The target was a SatD family protein from Halieaceae.

Target sequence: MYCLALIGDICDSRSLEAKDRAKLQKQLKSLLHSLNEEFAPSLLSPFTLTLGDEFQALFADATTLWPALTTLQAELFPVRLRFGFGLGEIVTDINRESALEMDGPAFYRARDAISFLKGREDIYRVEGLPDMDLIAPTLSLLSDAQNKWKKRRFQVFKAYLATEPVEAIAFDLGISKVAVYKNINDGMLESIEQILKAISQRMNHAMRLGNER

Starting minibinder: MPPDTAELIRIVAHLAQIVGDPNGDLGAILRQLRRLYRRRARKGLGRSRASRIIRRHIAKVEAAIAR

Here is the predicted structure of the unmutated complex.
Amino acid sequence: MYCLALIGDICDSRSLEAKDRAKLQKQLKSLLHSLNEEFAPSLLSPFTLTLGDEFQALFADATTLWPALTTLQAELFPVRLRFGFGLGEIVTDINRESALEMDGPAFYRARDAISFLKGREDIYRVEGLPDMDLIAPTLSLLSDAQNKWKKRRFQVFKAYLATEPVEAIAFDLGISKVAVYKNINDGMLESIEQILKAISQRMNHAMRLGNER
Amino acid sequence: MPPDTAELIRIVAHLAQIVGDPNGDLGAILRQLRRLYRRRARKGLGRSRASRIIRRHIAKVEAAIAR
Repeated sequence: MYCLALIGDICDSRSLEAKDRAKLQKQLKSLLHSLNEEFAPSLLSPFTLTLGDEFQALFADATTLWPALTTLQAELFPVRLRFGFGLGEIVTDINRESALEMDGPAFYRARDAISFLKGREDIYRVEGLPDMDLIAPTLSLLSDAQNKWKKRRFQVFKAYLATEPVEAIAFDLGISKVAVYKNINDGMLESIEQILKAISQRMNHAMRLGNER
Repeated sequence: MPPDTAELIRIVAHLAQIVGDPNGDLGAILRQLRRLYRRRARKGLGRSRASRIIRRHIAKVEAAIAR
């Protein structure tokens, strides 16, 4: 079965004091549980904590990918994450209870992608997608933009991707509507959303073609 | 956000919408990318990370047009 594998981890988690690491791990576990509830229709295997600050998931559909990842970025800020994706086959049975005990090119490519990111400023890496050479510079551009964001812009983007009206965003975050519009415009959030949707559409197309064989 | 980065994001968003469209004007995208790169080079920024990202996009659009 042709799928999208995700491996994510926390940047520089070993630099934290033990009590702060424990608090972060509890927060991460709770967030992953919430994502599994909200985004279940897109998941073949749930977000699963694998080692301390590393997690995996298996997607059948990439439409909800960016809302899910932006939730992690907003809620864990100022903690930074990196995300490696692998498109390919799973050659074992799909584990619908956890993203464990599975094998195939999807996970090999996701592992290669996360390994590529270690020691780099980039947030995102995809392996196994056709036209990778075009996608790679685009992901670098998005990473450069988002590495300059503060918590507020991630929070606005999370709500923007959820199609929340500006009035609700302003109320929920305790800021003015003007500040919400400024984040949308200065953050280029409309253009970034268009780019992310296009990447998801390419991922979905690749999975569809791979599954038609 | 720096103005050159914002401009690049707009260009790349447009590229993302028209890549694979036989009626899409990749030539216009290429001219926009080249103009942005040249403006940065005149400011002495041609070797920066942002300018390398622009050059990578230029190369990919050139390859797509050659097809």

Every structure was predicted, and every binding outcome was computed from the modeled interface rather than measured.

## Variant 1: A6->V/H57->K

With A6->V/H57->K, the binder was predicted to bind far worse than the starting design, the initial reference. In the reference, binder A6 in helix 1 lay against target M188, while binder H57 in helix 3 touched target P137 and hydrogen-bonded to T138. The variant could not be placed reliably, and neither replacement could be blamed alone.

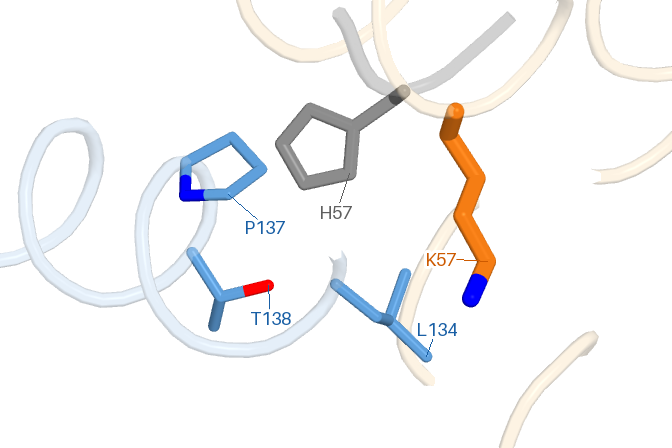
H57->K near target L134, P137 and T138, with the variant overlaid on the reference pose (old side chain gray, new orange, target residues blue). Each close-up shows one of several predicted models, with close polar atoms joined by dashes; a bond that most other predictions lack is treated as absent in the text.

## Variant 2: H57->Y

The prediction for H57->Y on the target: a probable wash. Tyrosine kept the hydrogen bond to target T138 and rested against L134 instead of P137, suggesting that either polar aromatic ring suited this spot. The reference stayed.

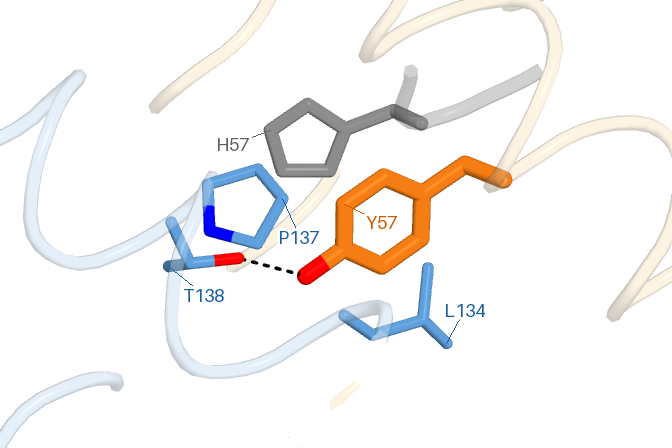
H57->Y beside target L134, P137 and T138.

## Variant 3: A6->V/R10->Y

What was modeled here was A6->V/R10->Y, and it appeared to impair binding severely. Both original helix 1 residues had touched target M188, and the variant had no dependable pose. Valine at binder position 6 was a suspect, being shared with variant 1 and a poor helix former, but it was never tried alone.

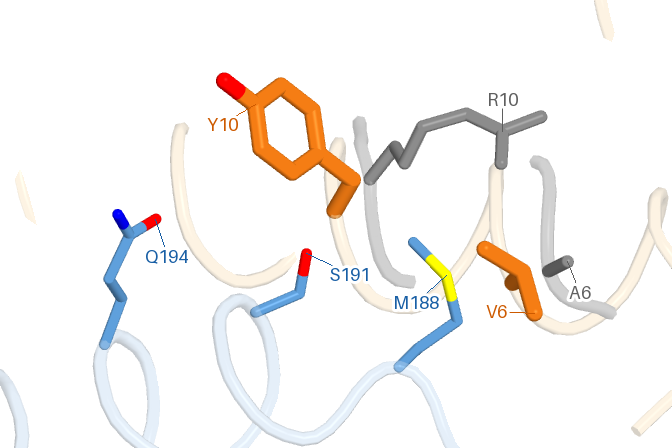
A6->V/R10->Y with target M188, S191 and Q194.

## Variant 4: V12->Y

V12->Y was predicted to disfavor complex formation strongly. Binder V12 in helix 1 had nestled among target T138, L141 and I195. Tyrosine gave no trustworthy pose, probably because its large, hydroxyl-tipped ring did not fit between these helical target residues.

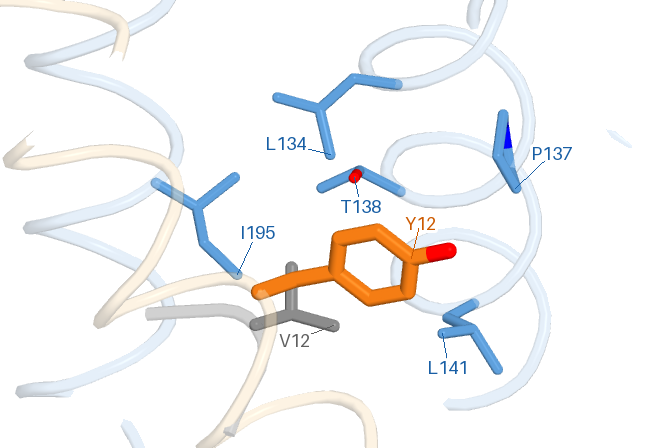
V12->Y among target L134, P137, T138, L141 and I195.

## Variant 5: R49->N/H57->Y

Effect on affinity of R49->N/H57->Y: none expected. Short, neutral asparagine gave up the salt bridges from binder R49 in helix 3 to target D122 and D144. Binder Y57 behaved as in variant 2, so those bridges seemed dispensable here, though a new one from binder K60 to target D131 may have compensated. Neither replacement was kept.

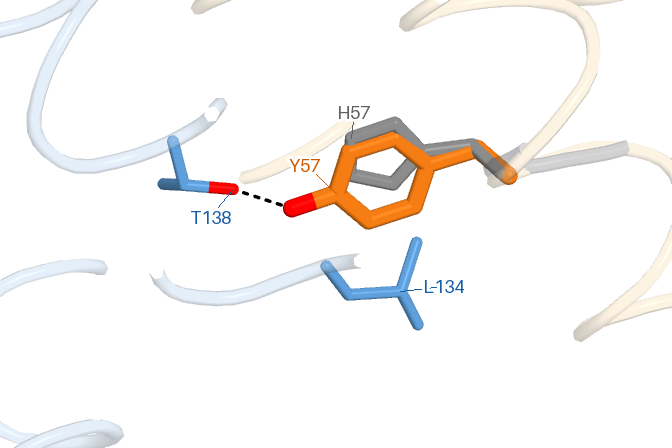
H57->Y near target L134 and T138, with the old binder overlaid on the new pose.

## Variant 6: R56->Y

R56->Y seemed to leave predicted affinity intact. Arginine and tyrosine both reached from binder helix 3 to lie against target P137, a contact that apparently needed no positive charge. The starting design remained the reference.

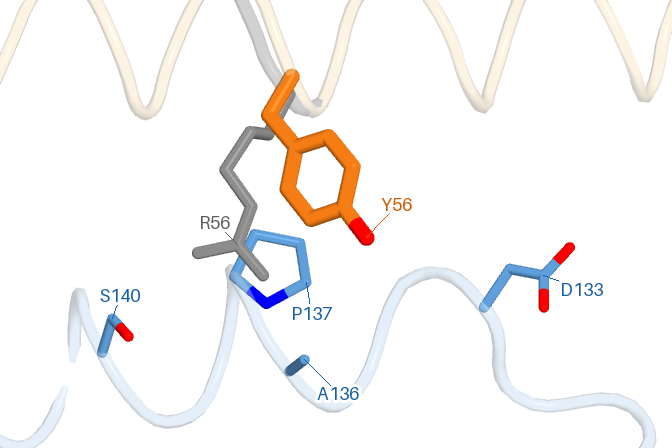
R56->Y with target D133, A136, P137 and S140.

## Variant 7: G20->D

With G20->D, the binder was predicted to bind the target better. The glycine, in a binder loop, had made no lasting contact, whereas aspartate formed a salt bridge with target R202. That charge pairing plausibly explained the gain, although binder P2 also picked up a contact with target K148. This variant became the reference.

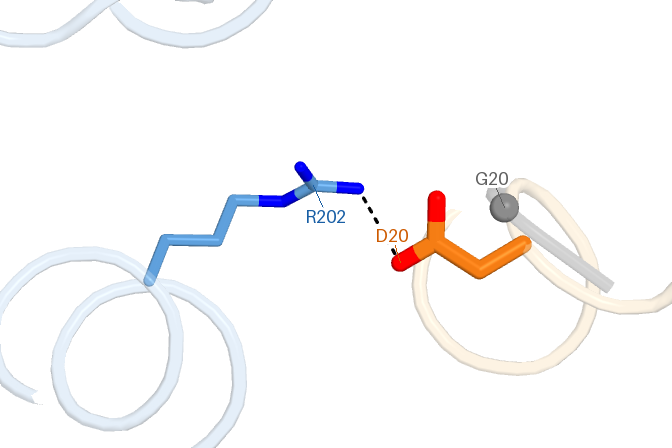
G20->D beside target R202.

## Variant 8: A50->L/A64->R

The prediction for A50->L/A64->R on the target: a probable improvement. Neither helix 3 alanine had engaged the target consistently. Binder L50 only grazed target L141 and D144, while binder R64 formed a salt bridge with target D131, despite lying near the target's positively charged R202. Binder R56 also gained a hydrogen bond to target S140. The benefit could not be assigned to either replacement, and both joined the reference.

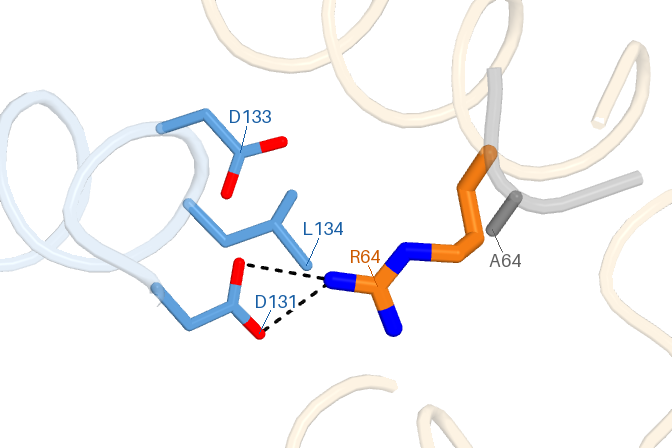
A64->R with target D131, D133 and L134.

## Variant 9: I9->A

The replacement modeled here was I9->A, and it appeared to weaken binding greatly. Binder I9 in helix 1 had filled a hydrophobic patch formed by target L141, M188 and I192. With alanine, no reliable complex emerged, presumably because a methyl group could not cover that patch.

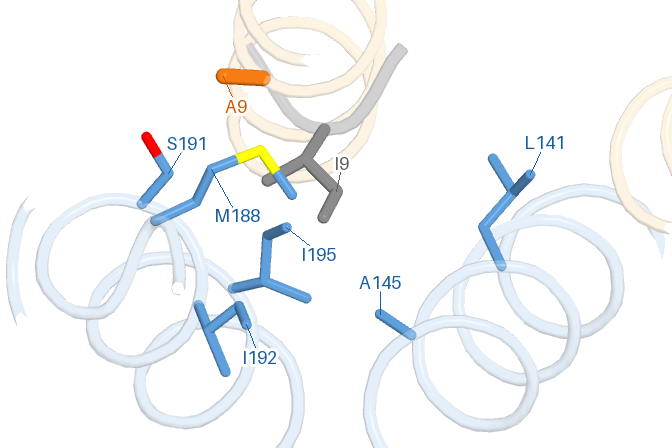
I9->A among target L141, A145, M188, S191, I192 and I195.

## Variant 10: R49->V/R56->K

According to the prediction, R49->V/R56->K likely disfavored complex formation by a wide margin. Binder V49 lost the salt bridges to target D122 and D144, and binder K56 lost the contacts with target P137 and S140. The hydrogen bond from binder H57 to target T138 also vanished. Each position had tolerated a different replacement on an earlier reference, so loosening several helix 3 contacts together may have caused the drop.

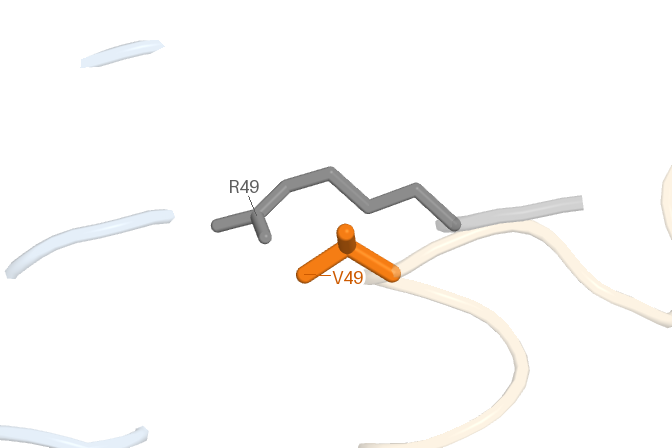
R49->V, with the old binder overlaid on the new pose and no target residue near enough to draw.

## Variant 11: I9->T

Predicted effect on affinity of I9->T: highly detrimental. Where isoleucine had contacted target L141, M188 and I192, threonine yielded no credible pose. Threonine is also beta-branched, but smaller and polar. Together with the alanine result, this suggested that binder position 9 needed nonpolar bulk.

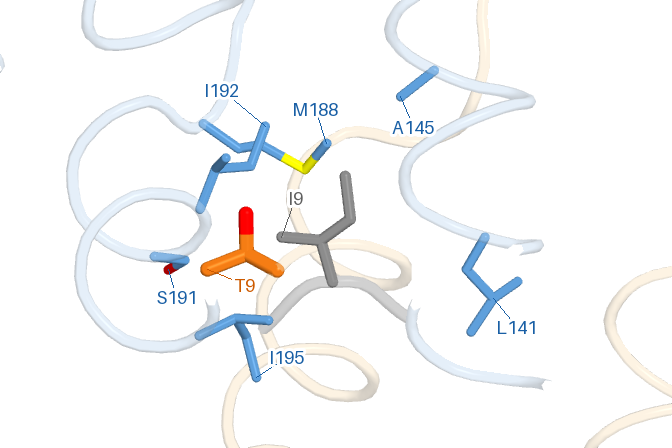
I9->T among target L141, A145, M188, S191, I192 and I195.

## Variant 12: I29->V/K60->A

I29->V/K60->A seemed to enhance computed affinity. Binder position 29 in helix 2 had no persistent target contact before or after, and binder A60 in helix 3 touched target D133 and L134, as lysine had. Binder R64 newly settled against target L134, while binder R56 lost its hydrogen bond to target S140. Removing the lysine may have given binder R64 room and eased charge repulsion, but the replacements were not tried separately. Both entered the reference.

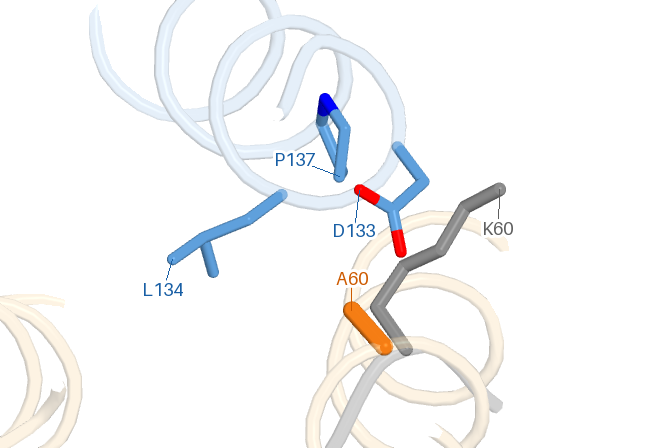
K60->A with target D133, L134 and P137.

## Variant 13: R67->E

With R67->E, the binder was expected to bind about equally well. Its C-terminal arginine had only brushed target D131, and glutamate made no stable contact. The position was probably too peripheral for a charge reversal to matter, and the reference kept arginine.

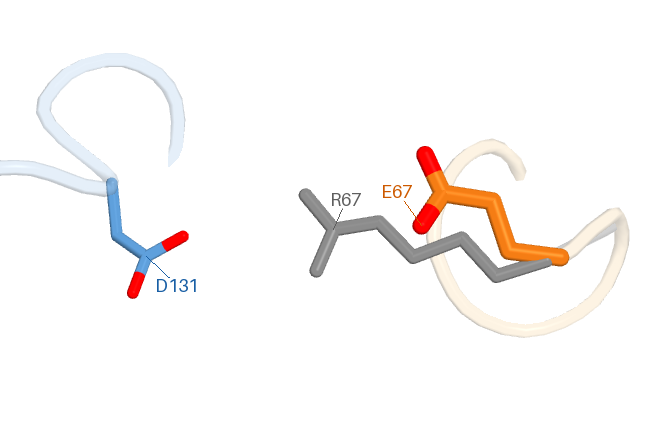
R67->E near target D131.

## Variant 14: L8->F/A63->Q

The prediction for L8->F/A63->Q on the target: a probable wash. Binder F8 in helix 1 preserved leucine's hydrophobic contact with target L141, and binder position 63 in helix 3 stayed out of the interface. Binder P2 lost touch with target K148. The reference was unchanged.

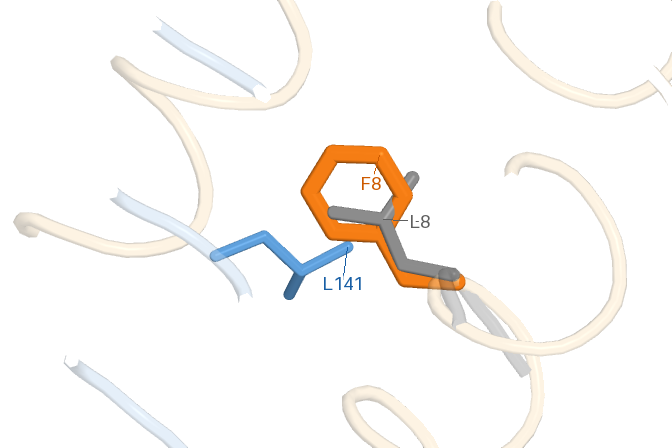
L8->F beside target L141.

## Variant 15: A6->R/A13->Y

The pair modeled here was A6->R/A13->Y, and it appeared to leave binding unaffected. Binder R6 kept alanine's contact with target M188 and added hydrogen bonds to the target backbone at N185 and D186. Binder Y13, also in helix 1, retained target S191 and I195 and reached Q194. These gains may have been offset as binder R10 and V12 lost target M188 and I195, respectively. The pair was not adopted.

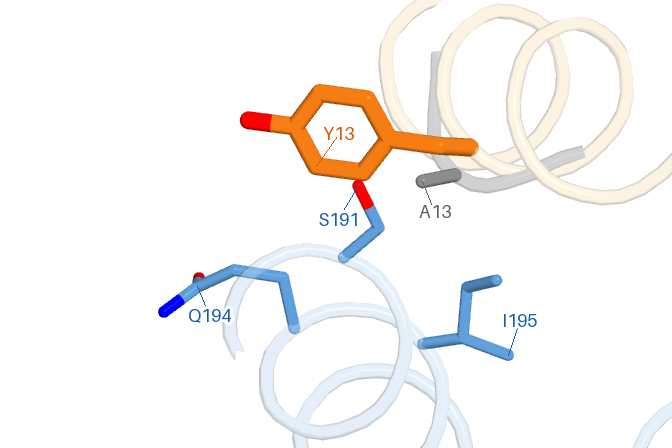
A13->Y with target S191, Q194 and I195.

## Variant 16: A16->I

In the model, A16->I likely left complex formation unaffected. Binder A16 in helix 1 had skimmed target A198, whereas isoleucine pressed against both I195 and A198. Elsewhere, binder I9 gained target S191 and binder R64 lost target L134. The added hydrophobic contact brought no clear benefit, so alanine stayed.

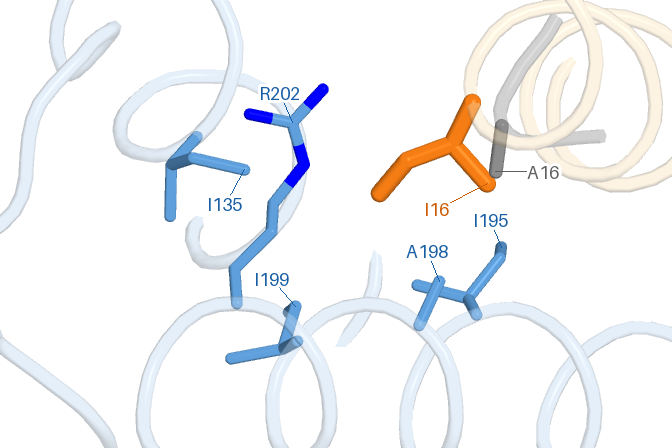
A16->I among target I135, I195, A198, I199 and R202.

## Variant 17: L45->E

Effect on affinity of L45->E: none expected. Neither side chain at this binder loop position held a target contact, which probably explained the indifference to charge. The replacement was not carried forward.

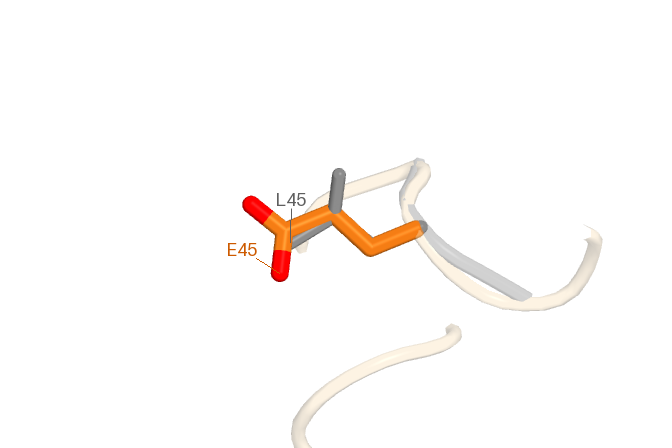
L45->E, with no target residue near enough to draw.

## The best design and what the predictions favored

Variant 12 was the best overall, with far better predicted binding than the start. It carried G20->D/I29->V/A50->L/K60->A/A64->R.

Final sequence: MPPDTAELIRIVAHLAQIVDDPNGDLGAVLRQLRRLYRRRARKGLGRSRLSRIIRRHIAAVEARIAR

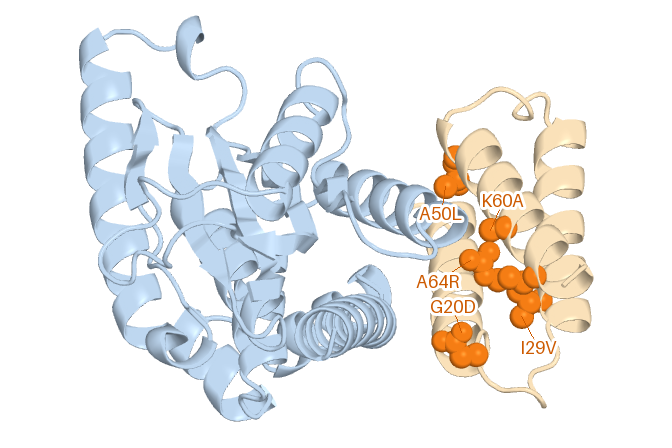
The final complex, with the target pale blue, the binder pale orange and the side chains that differ from the start as orange spheres.

The predictions favored a hydrophobic face on binder helix 1, with bulky, nonpolar I9 against target L141, M188 and I192, and compact binder V12 among target T138, L141 and I195. Binder position 8 accepted leucine or phenylalanine. On binder helix 3, position 57 suited histidine or tyrosine hydrogen-bonded to target T138, and position 56 suited arginine or tyrosine against target P137.

Around this core, the favored design paired opposite charges: binder D20 with target R202, binder R64 with target D131 and D133, and binder R49, dispensable in one variant, with target D122 and D144. Alanine sufficed at binder position 60.

The predictions argued against a small or polar residue at binder position 9 and a large ring at 12. They also disfavored A6->V/H57->K, A6->V/R10->Y and R49->V/R56->K, although the responsible replacement in each pair remained unresolved.